Designing a nanobody against (S)-2-haloacid dehalogenase

The target was (S)-2-haloacid dehalogenase from Xanthobacter autotrophicus, an enzyme that removes halogens from small organic acids. The site lay mostly toward its C-terminus, spanning a loop rich in charged residues, a short strand and neighbouring helices.

Target sequence: MIKAVVFDAYGTLFDVQSVADATERAYPGRGEYITQVWRQKQLEYSWLRALMGRYADFWGVTREALAYTLGTLGLEPDESFLADMAQAYNRLTPYPDAAQCLAELAPLKRAILSNGAPDMLQALVANAGLTDSFDAVISVDAKRVFKPHPDSYALVEEVLGVTPAEVLFVSSNGFDVGGAKNFGFSVARVARLSQEALARELVSGTIAPLTMFKALRMREETYAEAPDFVVPALGDLPRLVRGMAGAHLAPAV

Starting nanobody: QVQLVESGGGLVQAGGSLRLSCAASGFTFSIYVWHWYRQAPGKEREWVAAIRYNGDFIHYADSVKGRFTISRDNAKNTVYLQMNSLKPEDTAVYYCNVIAREEGEPSENYWGQGTQVTVSS

Co-folded model of the target and the binder:
Amino acid sequence: MIKAVVFDAYGTLFDVQSVADATERAYPGRGEYITQVWRQKQLEYSWLRALMGRYADFWGVTREALAYTLGTLGLEPDESFLADMAQAYNRLTPYPDAAQCLAELAPLKRAILSNGAPDMLQALVANAGLTDSFDAVISVDAKRVFKPHPDSYALVEEVLGVTPAEVLFVSSNGFDVGGAKNFGFSVARVARLSQEALARELVSGTIAPLTMFKALRMREETYAEAPDFVVPALGDLPRLVRGMAGAHLAPAV
Amino acid sequence: QVQLVESGGGLVQAGGSLRLSCAASGFTFSIYVWHWYRQAPGKEREWVAAIRYNGDFIHYADSVKGRFTISRDNAKNTVYLQMNSLKPEDTAVYYCNVIAREEGEPSENYWGQGTQVTVSS
């Protein structure tokens, strides 16, 4: 019986591409490049810091990834600028079906498990108007490792008082689907991009940075077990979960 | 070439039983999860039950729990849905679905054509 639905934040509930407005305003003509390299290095640094045992929180990682990205353009912004720019990650646009999906799950425990630092996640959820939609907002900072390290997923059990078999984990990020499956959660992958659409983008001319990001980050990773569900949007989850929750959800009468 | 073929639907009185089958053919790659879905006229498709290929994940929709049993026969590449204590509300087209992955590709949904179940009062 599923007792909790646990969501990834960045790229699952909140659209990381929404930072592009801030990067384009700061560097007209370069916003898409900066947006995609910044996100890719942010993820890479989180993985590398977990592997090296040299933890810095996600706020630090986000600013370091931005500094790297601007450095590729020959720029050396001061720390004040990096911090101000990085605030865009605290103001991401939620996906349009996120609020309704969360509302329809209300009798179940609803939580975030995220790489984000505690203050980042608090601001992100508040800015999106979703503060009351979660029973817990769980940062991996409590374990000082990043996804997909198993200790990050173990926080779900500790905070929610559930077993892995009682969790449906929801993510659009392939490494996170893989990490959650390896830990023992049931997993729903949110697959927003069709492989046919991506294939058409890849053959249509010069490959844009966003198209490269789709190819790198929006496909399923195949080194791990397959997810238990594949849905095109968050809005498809409540129909699945109503049955899994048993008597916790209101009957459709 | 890939096919999922449902069978076993029909007309039954309330309180009766039916056993649905879904046979997979043409799959030269791994099936990971079997699902049953259903769709009543004028309603959205709803999930009914799931079983993993290795049998360690079995879940039911609340509306069918205790009345329906999902099982599979991996040697025949077939999933079953035993439906007992049928109610008029169970009237729907029942669809077989699999989560399967070709090597090097993302997992995809594959769907059967559906089989009609009608439960009369």

Numbering runs sequentially along each chain, without an antibody scheme. All structures were predicted, and every effect was judged by comparing modelled interfaces, so nothing was measured.

In the starting model, the binder's CDR3 loop lay along the target from Arg219 to Val230. Binder Arg52 formed a salt bridge with target Asp228, while binder His35 and Trp47 rested against target Phe229.

Trial 1 made the swaps Arg101Asn/Gly104His in CDR3. Arg101 had formed a salt bridge with target Glu220 and hydrogen bonds to the backbone of Thr222 and Ala224, and the backbone of Gly104 had bonded to target Arg219. Predicted binding was far weaker, and the starting design was kept. The variant could not be placed reliably. Losing arginine's charge and reach, or glycine's flexibility, could have been responsible.

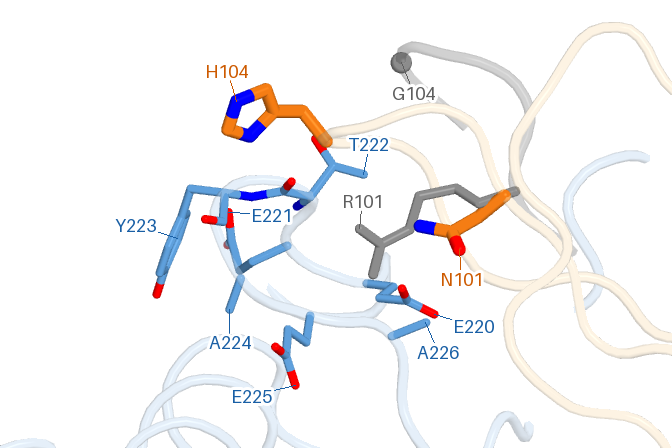
Arg101Asn/Gly104His overlaid on the earlier pose, with old side chains gray, new ones orange and target residues Glu220 to Ala226 blue. Each close-up shows one of several predicted models, with close polar atoms joined by dashes; the text counts only contacts that most of the models share.

Trial 2 tested Ile99Gln, at a CDR3 residue that had packed against target Val230. The swap was predicted to impair binding severely and was dropped. No dependable pose emerged, but a polar amide is probably a poor substitute for a branched hydrocarbon beside valine.

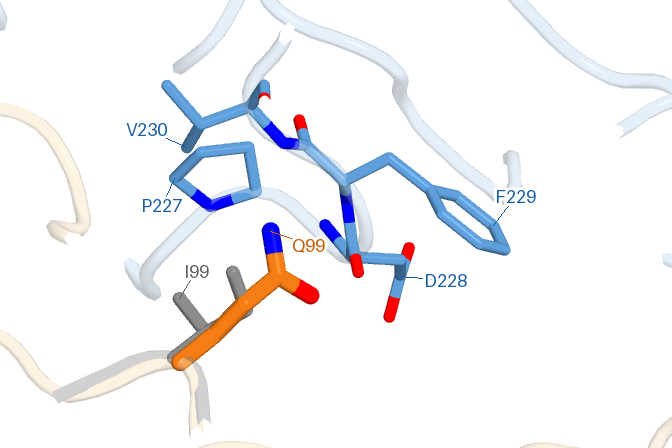
Ile99Gln overlaid on the earlier pose, beside target Pro227, Asp228, Phe229 and Val230.

Trial 3 combined Phe29Ser/Pro106Asp/Glu108Gly. In CDR3, Pro106 had rested on target Gln195 and Arg219, and Glu108 had only grazed Gln195; Phe29 in CDR1 had no lasting contact. Predicted binding was stronger, and this became the best design so far.

Asp106 formed salt bridges with target Arg189 and Arg219, hydrogen-bonded through its backbone to Gln195, and bonded to the backbone of Glu220. The arginines plausibly outweighed repulsion from that nearby glutamate. Ser29 and Gly108 made no steady contacts, so Asp106 was the likeliest contributor, although the swaps were not separated. Among other shifts, binder Glu105 lost its salt bridge to target Arg219.

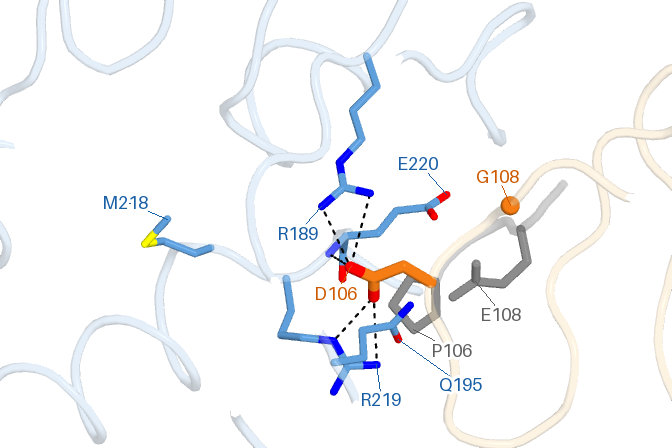
Pro106Asp/Glu108Gly with target Arg189, Gln195, Arg219 and Glu220.

Trial 4 introduced Arg101His, where the arginine had paired with target Glu220 and touched Thr222. The swap was expected to reduce affinity sharply and was discarded. The model found no convincing placement. Histidine is shorter and mostly neutral, so it probably could not maintain the salt bridge.

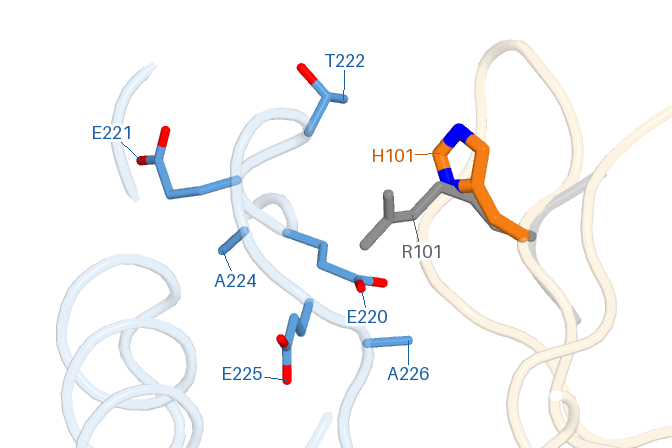
Arg101His overlaid on the earlier pose, near target Glu220, Thr222 and Ala224.

Trial 5 made Asp106Thr, at the residue bridging target Arg189 and Arg219. Predicted binding was much weaker, so aspartate stayed. Threonine still touched target Arg219 and Glu220, but the salt bridges and hydrogen bonds were gone, suggesting that a small polar group could not stand in for the negative charge.

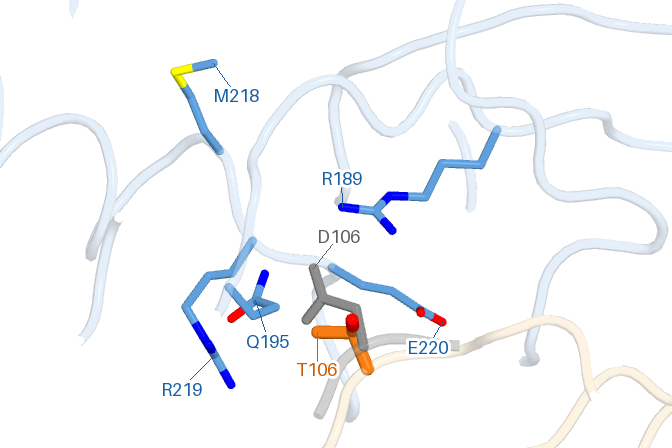
Asp106Thr with target Arg189, Gln195, Arg219 and Glu220.

Trial 6 tested Tyr53Arg in CDR2, where the tyrosine had made no persistent contact with the target. The swap was predicted to improve binding and was carried forward. The arginine made no persistent contact either, so the contacts did not explain the gain.

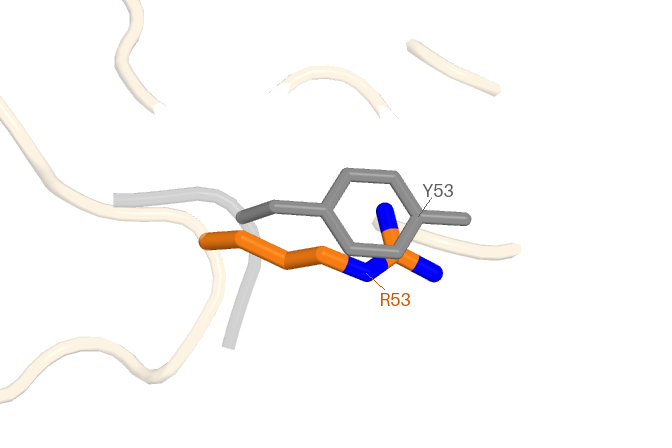
Tyr53Arg, with no target residue near enough to be drawn.

Trial 7 combined Ile99Tyr/Arg101Tyr/Asp106Glu. Ile99 had touched target Val230, Arg101 had engaged target Glu220 and the Ala224 backbone, and Asp106 had paired with the target arginines. Predicted binding was far weaker than for the best design so far, and the swaps were rejected. There was no trustworthy pose. The tyrosines may have crowded the loop, and a positive charge was lost at 101. Glutamate kept the charge at 106, but its own effect could not be read from this mixture.

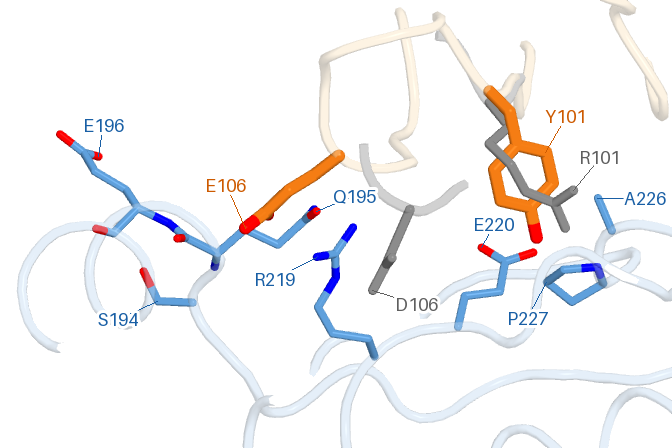
Arg101Tyr/Asp106Glu overlaid on the earlier pose, near target Gln195, Arg219, Glu220 and Ala226.

Trial 8 made Gly104Pro/Asn109Asp in CDR3. The Gly104 backbone had hydrogen-bonded to target Arg219, and Asn109 to the backbone of target Val230. The pair was expected to reduce affinity greatly and was dropped. The binder's position became uncertain. Proline may have distorted the loop, while aspartate lacks the amide with which asparagine can donate a hydrogen bond; either could have mattered.

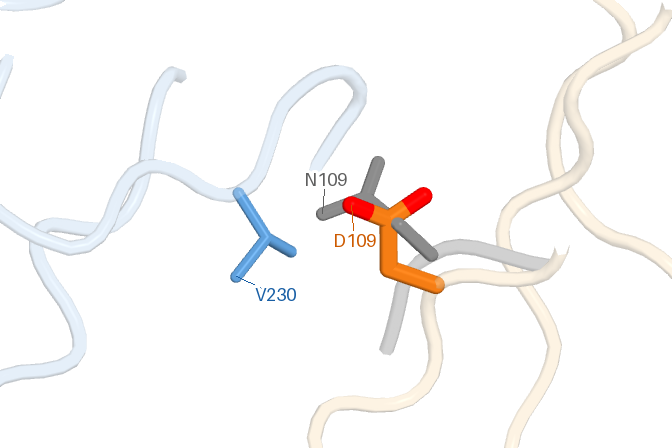
Asn109Asp overlaid on the earlier pose, beside target Val230.

Trial 9 paired Trp34Met/Phe57Ser. Trp34 in CDR1 had no regular target partner, and Phe57 in CDR2 had only brushed target Ser186. Predicted binding was essentially unchanged, and the swaps were not kept. Neither new residue engaged the target. Contacts elsewhere came and went, suggesting that these aromatic side chains contributed little to the interface overall.

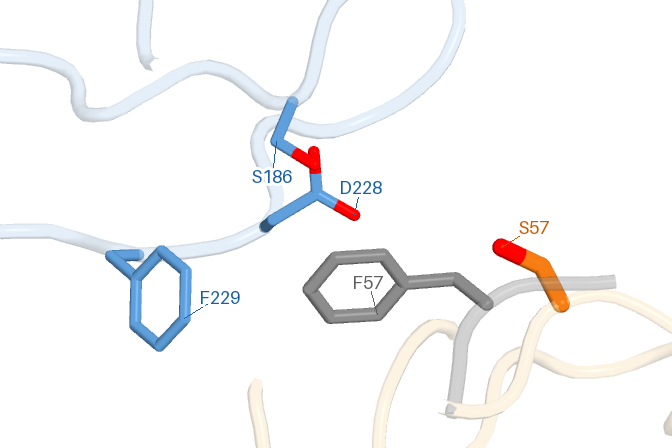
Phe57Ser with target Ser186, Asp228 and Phe229.

Trial 10 tested Arg101Ile, replacing the side chain that reached target Glu220 and the backbone of Ala224. It was predicted to impair binding heavily, and arginine was retained. No reliable complex was obtained. Isoleucine offers neither charge nor side-chain hydrogen bonds, so this result, like that for histidine, pointed to a need for a long, positive residue.

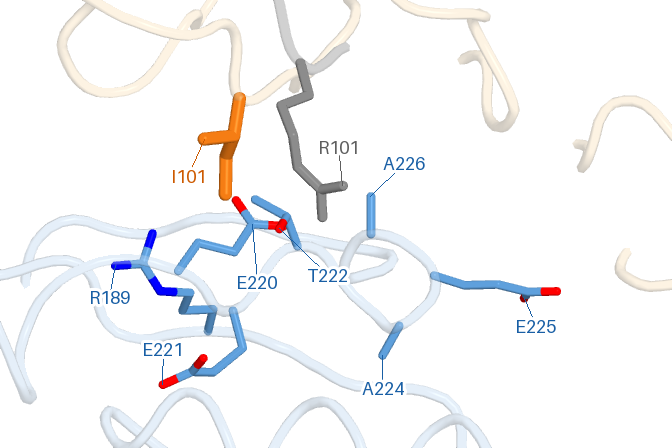
Arg101Ile overlaid on the earlier pose, near target Glu220, Thr222, Ala224 and Ala226.

Trial 11 combined Tyr32Ile/Ile99Pro/Ser107Asn. Tyr32 in CDR1 had leaned on target Ala226, and Ile99 on target Val230. Ser107 in CDR3 had hydrogen-bonded to target Glu220 through both backbone and side chain, and touched Pro227. Predicted binding was much weaker, and the set was discarded. Without a credible pose, the cause stayed open: proline could have disturbed the base of CDR3, or asparagine could have been too large for serine's place.

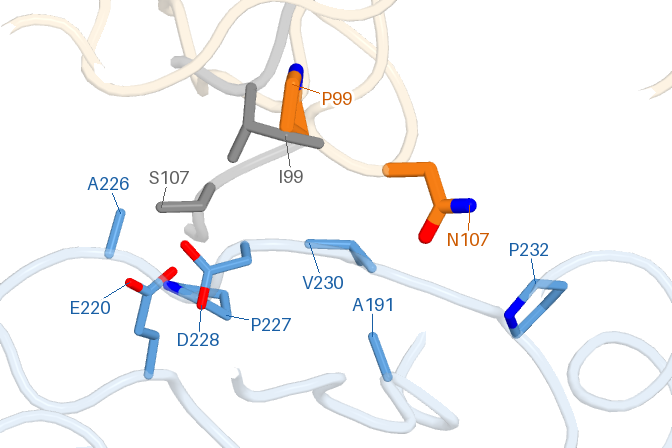
Ile99Pro/Ser107Asn overlaid on the earlier pose, near target Glu220, Pro227 and Val230.

Trial 12 made Tyr32Met/Asp56Ala. Tyr32 had touched target Ala226, while Asp56 in CDR2 had no stable target contact. The pair was expected to enhance affinity and became the best design so far.

Met32 kept the contact with Ala226, and Ala56 made none. Binder Arg52 gained a salt bridge with target Glu225 and a hydrogen bond to the Ala226 backbone. In the framework, Asp62 traded a bond to target Gly243 for contact with target Met1, and Trp47 lost touch with target Leu240. Removing a nearby negative charge may have freed Arg52, or the flexible methionine may have let the loops settle differently; neither swap was tested alone.

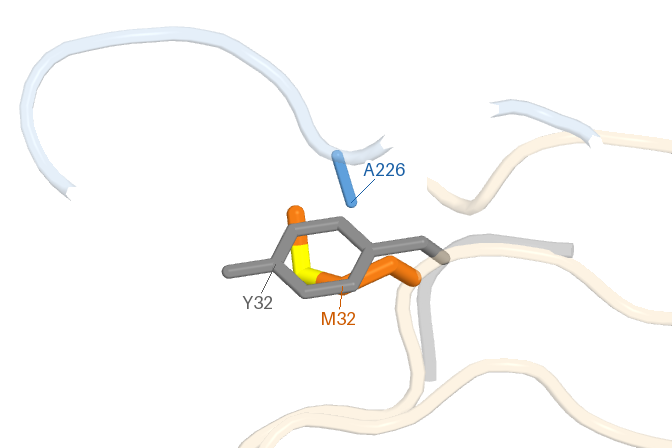
Tyr32Met beside target Ala226.

Trial 13 combined Arg52Gln/Ile99Lys/Asp106His. Arg52 had paired with target Glu225 and Asp228, though close to the like-charged Lys181. Ile99 had touched target Val230, and Asp106 had paired with target Arg189 and Arg219. The swaps were predicted to impair binding severely and were rejected. The model settled on no clear arrangement, plausibly because charged partners were removed on both sides of the site while a charge was added at a nonpolar contact.

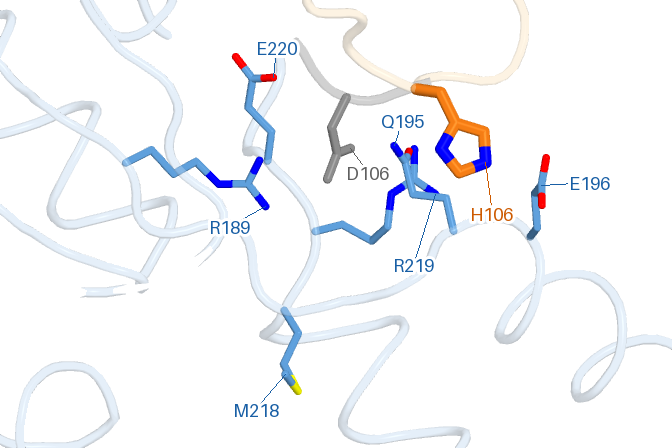
Asp106His overlaid on the earlier pose, near target Arg189, Gln195, Arg219 and Glu220.

Trial 14 tested Asp106Ser/Ser107Arg, at neighbours that had held the target arginines and Glu220. Predicted binding was far weaker, and neither swap was kept. The pose was unreliable. Serine could not supply the salt bridges at 106, and arginine at 107, although opposite in charge to Glu220, may have been too bulky.

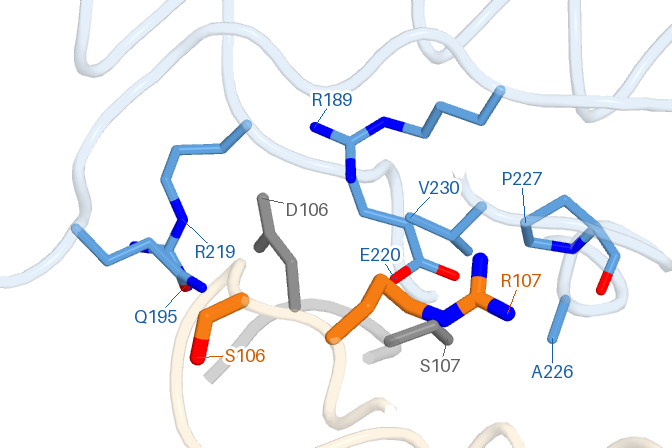
Asp106Ser/Ser107Arg overlaid on the earlier pose, near target Arg189, Arg219, Glu220 and Pro227.

Trial 15 made Asp106Leu, where aspartate had bonded with target Arg189, Gln195, Arg219 and Glu220. The swap was expected to reduce affinity greatly and was dropped. Leucine still lay against Gln195, Arg219 and Glu220 but formed no salt bridges or hydrogen bonds. As with threonine, filling the space was apparently not enough.

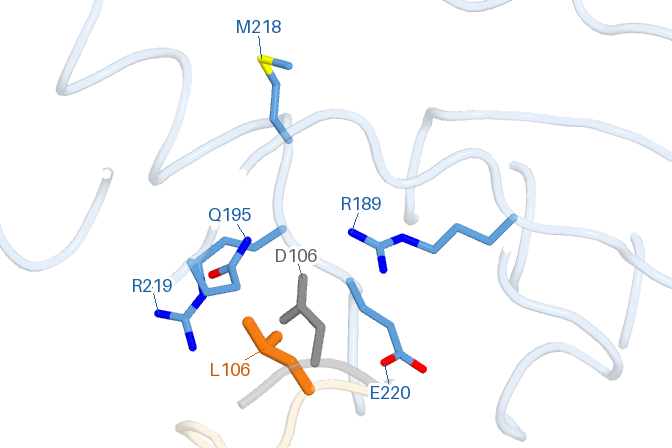
Asp106Leu with target Arg189, Gln195, Arg219 and Glu220.

The best design overall came from trial 12 and carried Phe29Ser/Tyr32Met/Tyr53Arg/Asp56Ala/Pro106Asp/Glu108Gly. Its predicted binding was far stronger than that of the start, and its interface was modelled with confidence.

Final nanobody: QVQLVESGGGLVQAGGSLRLSCAASGFTSSIMVWHWYRQAPGKEREWVAAIRRNGAFIHYADSVKGRFTISRDNAKNTVYLQMNSLKPEDTAVYYCNVIAREEGEDSGNYWGQGTQVTVSS

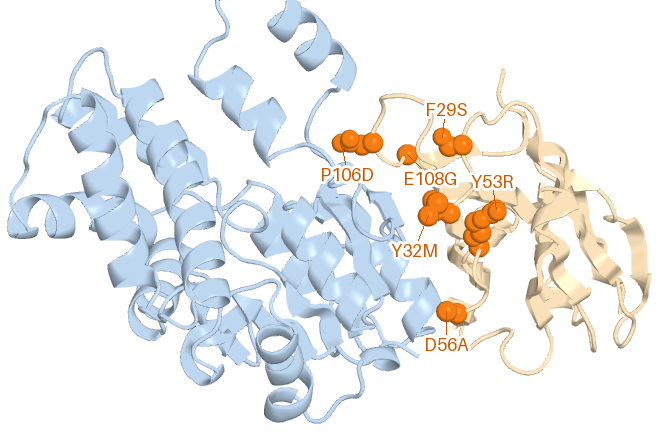
The final complex, with the target pale blue, the binder pale orange and side chains that differ from the start shown as orange spheres.

The predictions favored a binder whose CDR3 matched the target's charges. That meant aspartate at 106, facing target Arg189 and Arg219, and arginine at 101, near target Glu220. Every replacement of Arg101 fared badly, although it was not among the steady contacts of the final model. Position 99 suited nonpolar isoleucine against target Val230. Binder Gly104, Ser107 and Asn109 supplied hydrogen bonds and appeared worth keeping, though they were changed only in combinations.

Outside CDR3, the favored design set Arg52 against target Glu225 and Asp228, and Met32 against target Ala226. Binder His35 and Trp47 covered target Phe229, and binder Glu44 paired with target Arg239, but these were never varied. The predictions argued against neutral residues at 101 or 106, polar ones at 99 and, less certainly, proline or added bulk at 99, 104 and 107. They left more room for change at the CDR1 and CDR2 positions that had little direct contact with the target.